Target, the AP complex subunit sigma from Agaricomycetes: MIHAVLIFNTSGVARLTKFYTPLHQSSQTLVQKIFSLIHSRPAGLCNFLDAPELEAFLGPKDEVGERWQVVYRNYATLYFVFIVDGAESELGILDLIQVLVECLDRAFENVCELDLVFHFDEVHHILAEIIQGGLVLETNVEEIDASGM

Starting design, a 76-residue minibinder: SSDMNLRSVEAFEEDGRLYVKFIPEPGDVGDFPAEKWDANGNLVVPLSEVRQNPRYRRLMLDFFEELARRERAARQ

Computed backbone of the complex, before any changes:
Amino acid sequence: MIHAVLIFNTSGVARLTKFYTPLHQSSQTLVQKIFSLIHSRPAGLCNFLDAPELEAFLGPKDEVGERWQVVYRNYATLYFVFIVDGAESELGILDLIQVLVECLDRAFENVCELDLVFHFDEVHHILAEIIQGGLVLETNVEEIDASGM
Amino acid sequence: SSDMNLRSVEAFEEDGRLYVKFIPEPGDVGDFPAEKWDANGNLVVPLSEVRQNPRYRRLMLDFFEELARRERAARQ
């Protein structure tokens, strides 16, 4: 299951936050925590990590070997971040981030920070075409574009 | 230059309506309608009004142009 989708800039300022699981603390505190975990990582590391720190926000994982995971990619000035559980494939989520970025690029002709604020409602509608209730609905960019009309 | 120097610009939803919050630099407030100012000294404008009013749109555009310039400089 996907539990959250976050987009923030290189200074840790949130541009989109979507939660599919209730938070035990503020979304601002969560974004700051995620930014601190990602921002300091060496460039050679993979774009996913176990994040036991997220238990304070999302609750403990009950199953042995289950951990909160953060999957992310940097596109220009933006971090696209997914918080997931063990039911999701990290490589599958990286591909899903690519789908989201491509949909936004098609909608806004090279998406930037301004577009995320100026078109806040459309960005959320695009995300809703891809993910509902933490489950992936659609990954075909052509179908997502057609539905955004 | 804009009518007001900004620390941040953020979108949010409240009661099914979309807003933009313009967060000014300390002591740097422009001449905007008094009803647009919240209790924290931030300028809050419906997103539809920001899209239609050239003054609010310019305020947003100037901020994001400056933000992009700073981010390019930090990468060099």

The site centres on a helical stretch of the target, where hydrophobic L114, V117, F118 and F120 lie between acidic E113 and D121. Nearby are the target's R15, on a strand, and V13 and T77, in loops. The binder meets this surface with two strands and two helices.

Each round mutates the best design so far, called the parent. All structures and binding changes are computed predictions, not observations.

## Round 1: L18K/L67V

L18K/L67V is predicted to be strongly destabilizing for binding. In the parent, L18 on strand 2 rests against the target's F120 and D121, while L67 on helix 2 only grazes R15 and E113. The variant cannot be placed reliably. Lysine may suit F120 poorly, but either mutation could be responsible.

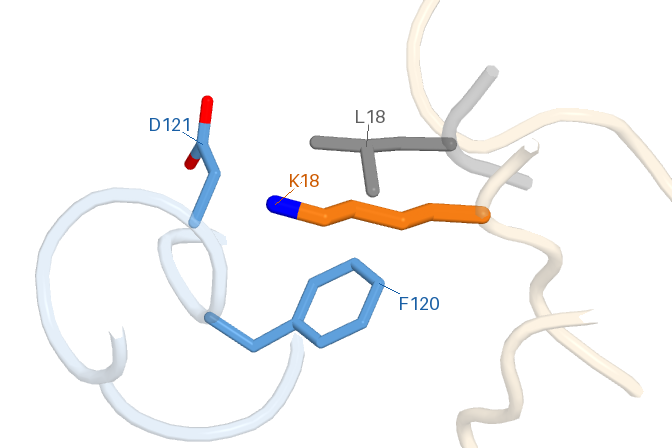
L18K beside target F120 and D121, with the old side chain gray, the new one orange and target residues blue. Throughout, dashed lines are the polar contacts of just the one model drawn; the description keeps to bonds found in a majority of the models.

## Round 2: E10I/E71D

Modelled with the target, E10I/E71D appears to bind more strongly and becomes the parent. On strand 1, I10 brushes the target's V13 as well as R15. On helix 2, D71 still lies against target T77, near the like charge of E113. These small differences do not explain the gain.

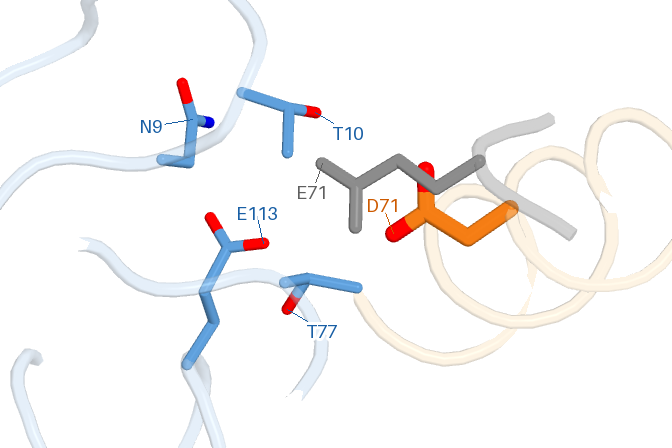
E71D with target N9, T10, T77 and E113.

## Round 3: D71H

After D71H, predicted affinity is far lower. Histidine removes a negative charge near the target's E113, which might seem helpful, yet no dependable binding mode emerges. Its ring may fit awkwardly beside target T77.

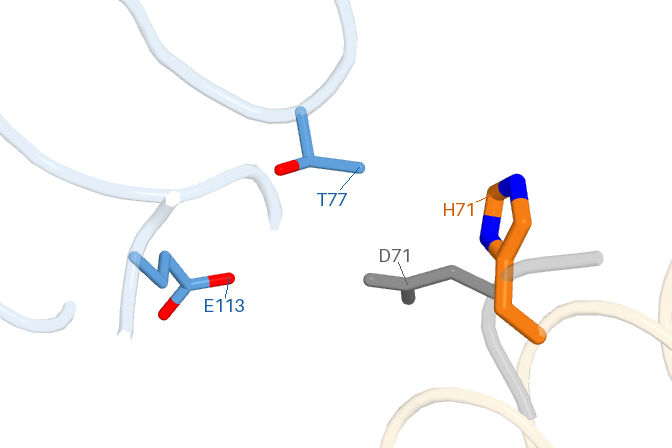
D71H overlaid on the parent's pose, near target T77 and E113.

## Round 4: A11P

A11P is computed to weaken binding greatly. This strand 1 position touches the target's V117 and F120 both before and after, so the contacts offer no explanation. Proline lacks an amide hydrogen and restricts the backbone, which may strain the strand.

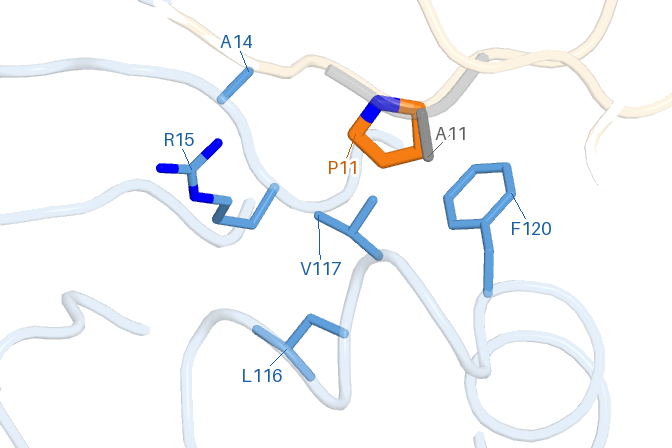
A11P among target A14, R15, L116, V117 and F120.

## Round 5: R51P

The R51P variant is modelled as a much weaker binder. The parent's R51, on helix 1, lies against target F118, hydrogen bonds to its backbone and forms a salt bridge with D121. Proline can make neither polar interaction, which may matter in this parent, though the variant's placement is too uncertain to tell.

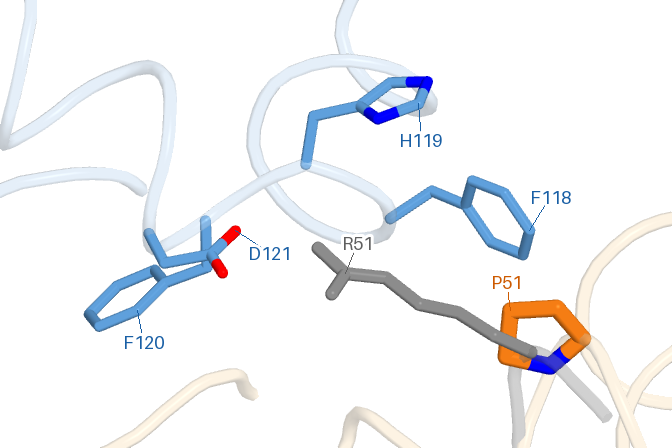
R51P overlaid on the parent's pose, with target F118 through D121.

## Round 6: F64Y/L67A

With F64Y/L67A, expected affinity drops sharply, and no convincing complex forms. The parent's F64, on helix 2, nestles among the target's R15, E113, L114 and V117. Burying a tyrosine hydroxyl there could be costly, although shortening the binder's L67 may also contribute.

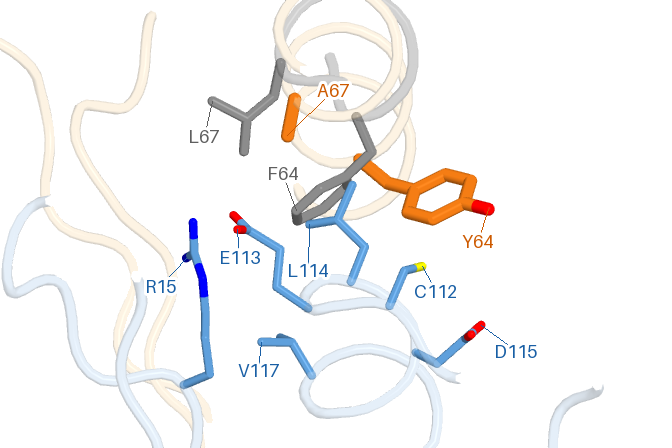
F64Y/L67A with target R15, E113, L114 and V117.

## Round 7: L47V/F64D

The prediction for L47V/F64D is a large loss of binding, with no reliable pose. Valine shortens a helix 1 side chain that leans on target F118. Aspartate replaces the aromatic ring beside target L114 and V117 with a charge that E113 could repel. That seems the likelier cause, but the two are not separated.

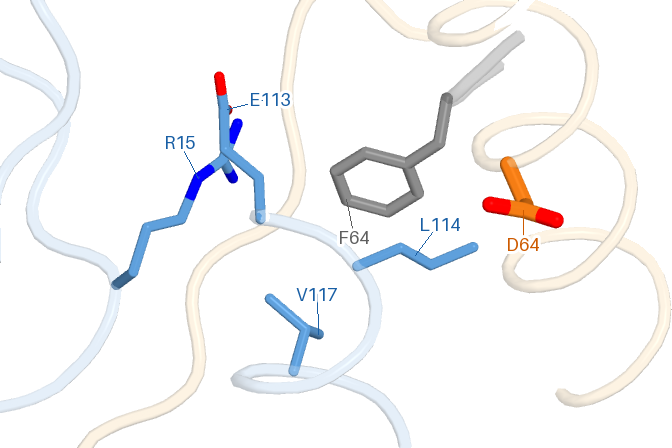
F64D facing target R15, E113, L114 and V117.

## Round 8: L47F/D71N

In the modelled complex, L47F/D71N looks a far weaker binder. F47 reaches beyond the target's F118 to H119, F120 and D121, but N71 only skims T77 and E113, and the binder's M60 loses target L114. Extra bulk on one side may unseat helix 2 on the other.

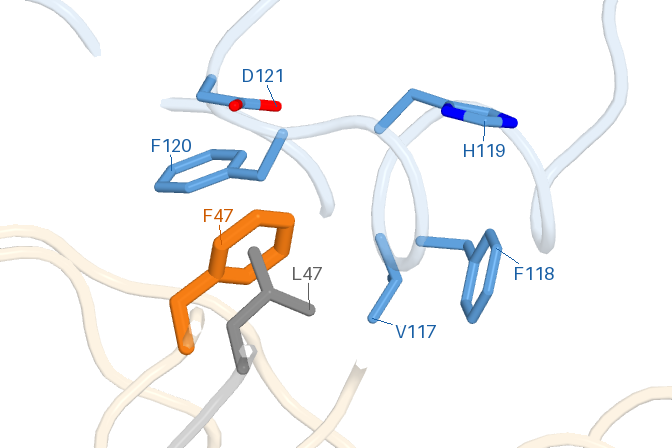
L47F alongside target V117 through D121.

## Round 9: D71Q

After D71Q, predicted affinity is higher, and the mutation is carried forward. Glutamine keeps the contact with target T77 and hydrogen bonds to E113, while the binder's V20 gains contact with target V117. Replacing a repelling charge with a neutral donor long enough to reach E113 plausibly accounts for the gain.

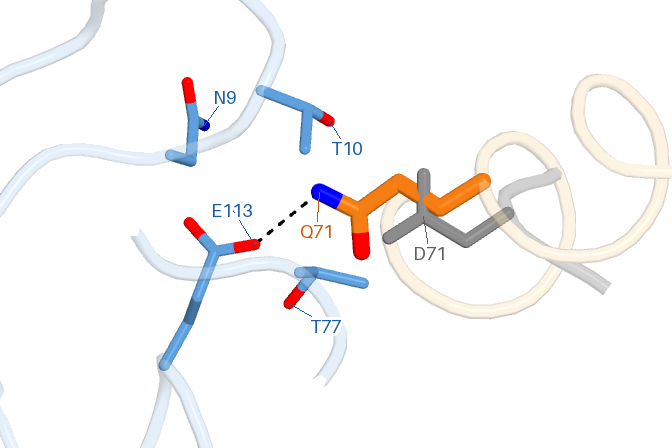
D71Q with target N9, T10, T77 and E113.

## Round 10: S8D/L18Y

S8D/L18Y is predicted to stabilize binding and becomes the parent. On strand 1, S8 hardly reached the target's V13, whereas D8 forms a salt bridge with R15. Y18 covers target F120 and D121 as leucine did, and the binder's L47 now also meets D121. The charge pair, the broader ring or both could be helping.

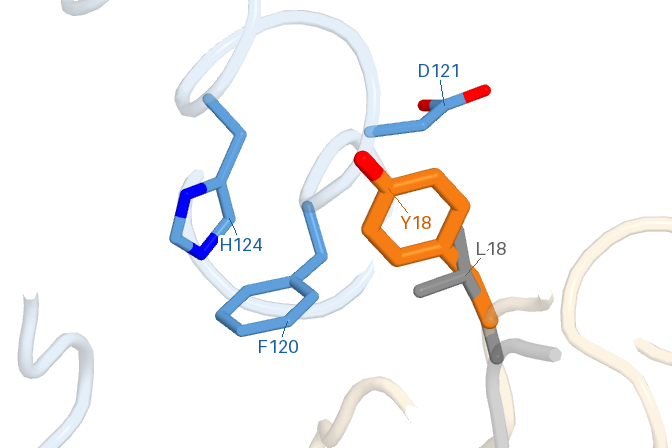
L18Y beside target F120, D121 and H124.

## Round 11: D8W/Q71H

The D8W/Q71H variant seems a weaker binder when modelled. W8 settles against the target's S11 and V13, and binder I10 closes on V13, but the R15 salt bridge is gone. H71 retains target T77 without the hydrogen bond to E113. The added packing apparently cannot repay the lost polar interactions.

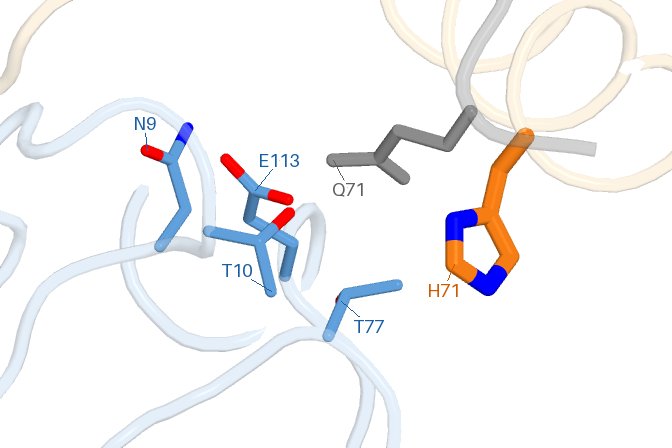
Q71H with target N9, T10, T77 and E113.

## Round 12: A11N/F12M

Following A11N/F12M, computed affinity is much lower and the binder's position is uncertain. In the parent's strand 1, A11 sits against target V117 and F120, while F12 only grazes F120. Asparagine may be too large and polar for that spot, though its effect is not isolated.

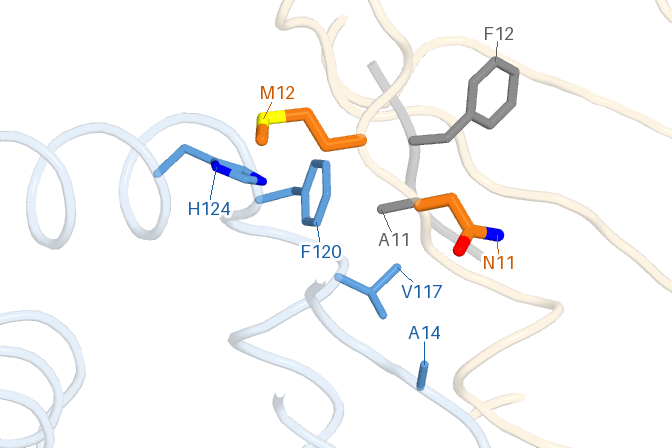
A11N/F12M overlaid on the parent's pose, with target A14, V117, F120 and H124.

## Round 13: Y18F/R51K

Y18F/R51K is predicted to be roughly neutral for binding, so the parent stays. F18 keeps the target's F120 and D121 and adds H124. K51 gives up the hydrogen bond to the backbone of target F118 but pairs with both D121 and E122. These conservative changes may simply balance out.

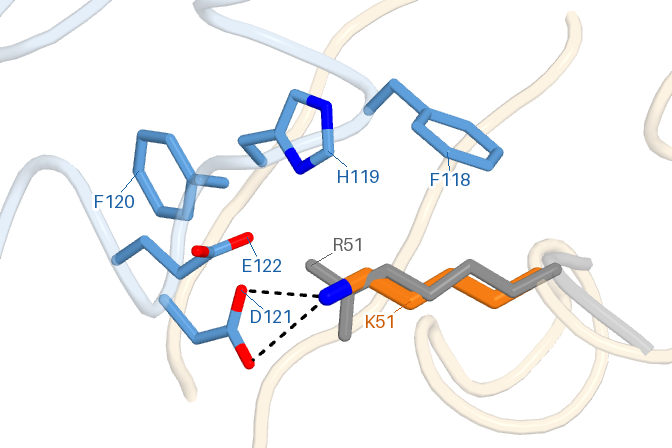
R51K alongside target F118 through E122.

## Round 14: I10P/R57P

The I10P/R57P variant is modelled as far weaker, with no trustworthy pose. The parent's I10 lightly touches target V13, A14 and R15, and its R57 lies on target F118. Prolines could distort both strand 1 and helix 2, including the backbone hydrogen bond from binder V9 to target R15.

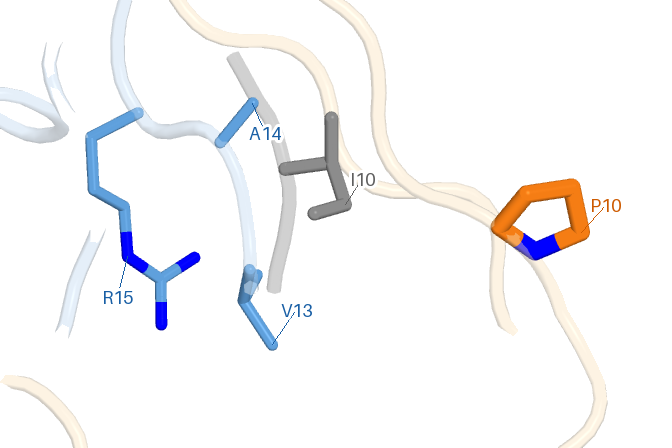
I10P overlaid on the parent's pose, near target V13, A14 and R15.

## Round 15: L47Y/F64R

After L47Y/F64R, predicted affinity falls steeply and no clear binding mode remains. Tyrosine adds bulk by the target's F118 and D121. Arginine brings a positive charge next to target R15 and gives up the phenyl ring against L114 and V117, probably a poor trade.

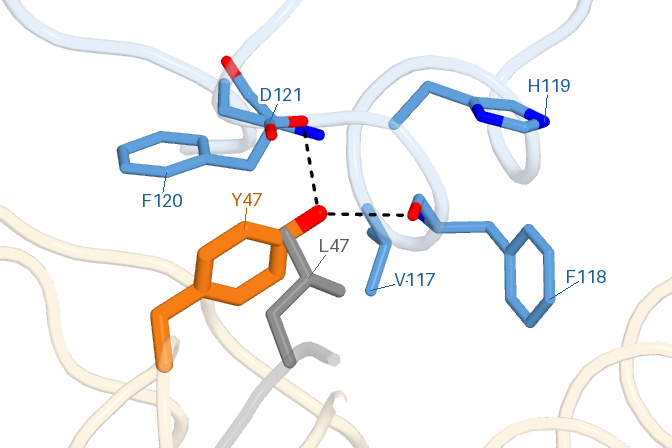
L47Y with target V117 through D121.

## Round 16: D8V/L47Y

D8V/L47Y is computed to destabilize binding. Y47 hydrogen bonds to the target's D121 and to the backbone of F118 and F120. However, V8 cannot pair with target R15, and binder R51 loses its salt bridge to D121. The loss is milder than with L47Y/F64R, suggesting that F64R did much of the damage there.

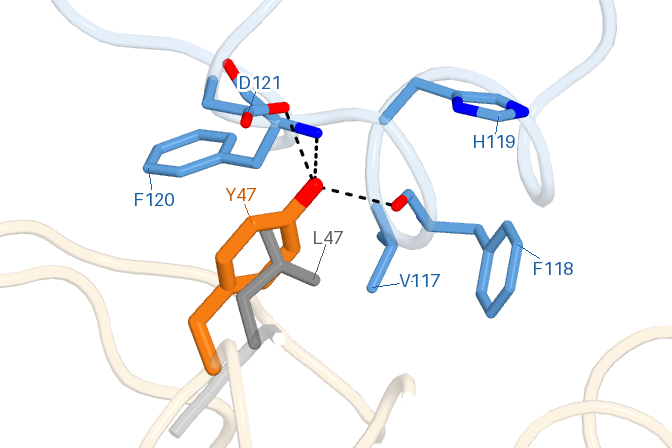
L47Y near target F118, F120 and D121.

## Round 17: R51P

Modelled on the current parent, R51P binds about as well and is not adopted. P51 still touches target F118 but loses arginine's hydrogen bond and salt bridge. The binder's V50 meets F118 as L47 and R57 leave it, and Y18 reaches target H124. The contrast with round 5 suggests that the mutations adopted since then make R51 less essential.

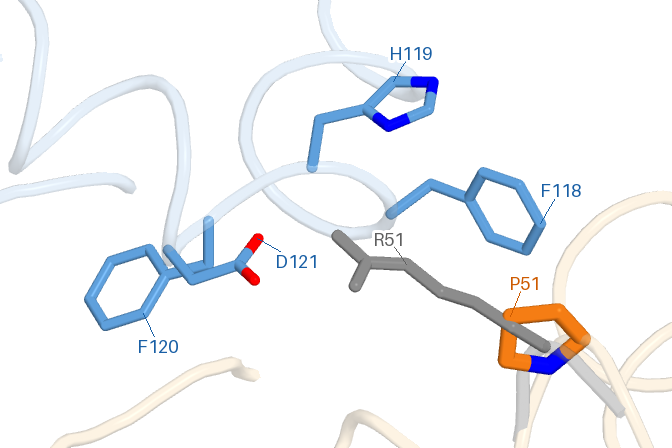
R51P beside target F118 through D121.

## Round 18: L47G

With L47G, expected affinity is lower. Leucine rested on the target's F118 and D121, whereas glycine makes no lasting contact and may loosen helix 1. New hydrogen bonds from binder Y18 to the backbone of target V117 and F118 apparently do not compensate.

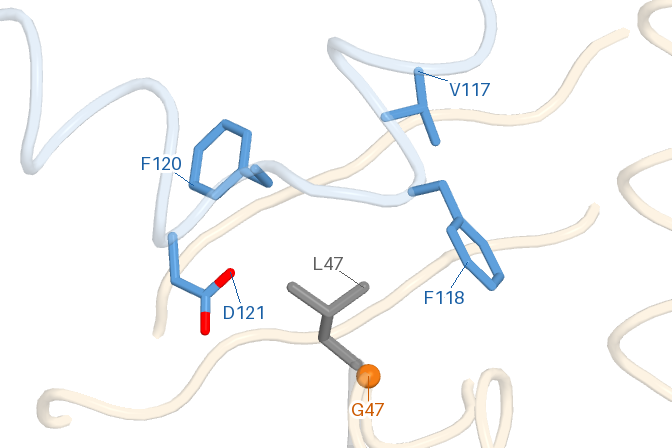
L47G with target V117, F118, F120 and D121.

## Round 19: L67Q

L67Q is predicted to leave binding about the same and is not kept. Leucine only brushed the target's N9, R15 and E113, while glutamine hydrogen bonds to R15 and E113. At the rim of the interface, such bonds may do little more than replace those made with water.

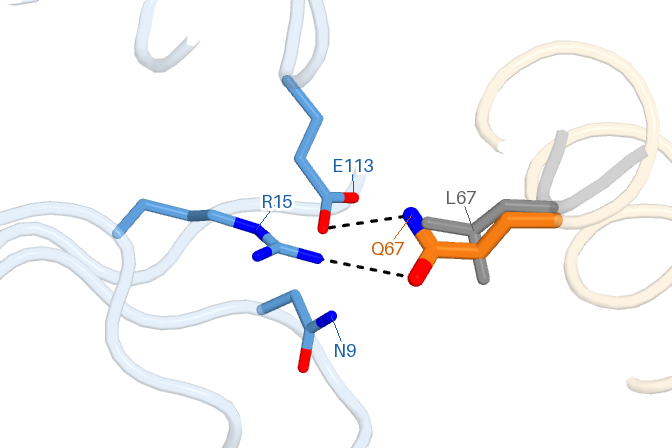
L67Q near target N9, R15 and E113.

## The final design

The best design is the round 10 variant, which carries S8D/E10I/L18Y/E71Q relative to the start. It is predicted to bind far better than the start, through a confidently modelled interface.

Final sequence: SSDMNLRDVIAFEEDGRYYVKFIPEPGDVGDFPAEKWDANGNLVVPLSEVRQNPRYRRLMLDFFEELARRQRAARQ

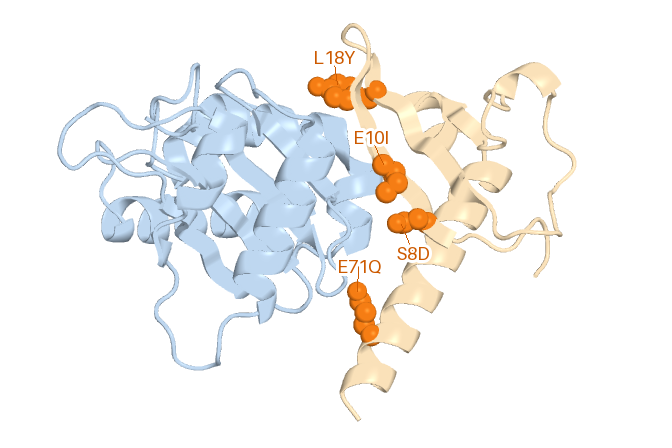
The final complex, with the target pale blue, the binder pale orange and side chains that differ from the start as orange spheres.

## What this target wants

The predictions favor a hydrophobic centre. The binder's F64, M60 and L61 gather around target L114, although the last two are untested. A small A11 fits against target V117 and F120, a leucine at 47 covers F118, and an aromatic ring at 18 suits F120.

Around that centre, they favor complementary polar groups: an acid at binder position 8 for target R15, and glutamine at 71 for T77 and E113. A basic residue at 51 pairs with target D121, though the final design seems able to do without it.

The predictions argue against proline in strand 1, histidine at 71 and glycine at 47. Variants with a more polar residue at 64, a ring at 47 or lysine at 18 also fare poorly, always alongside a second mutation. Extra contacts alone do not ensure better predicted binding, especially when existing ones are lost in exchange.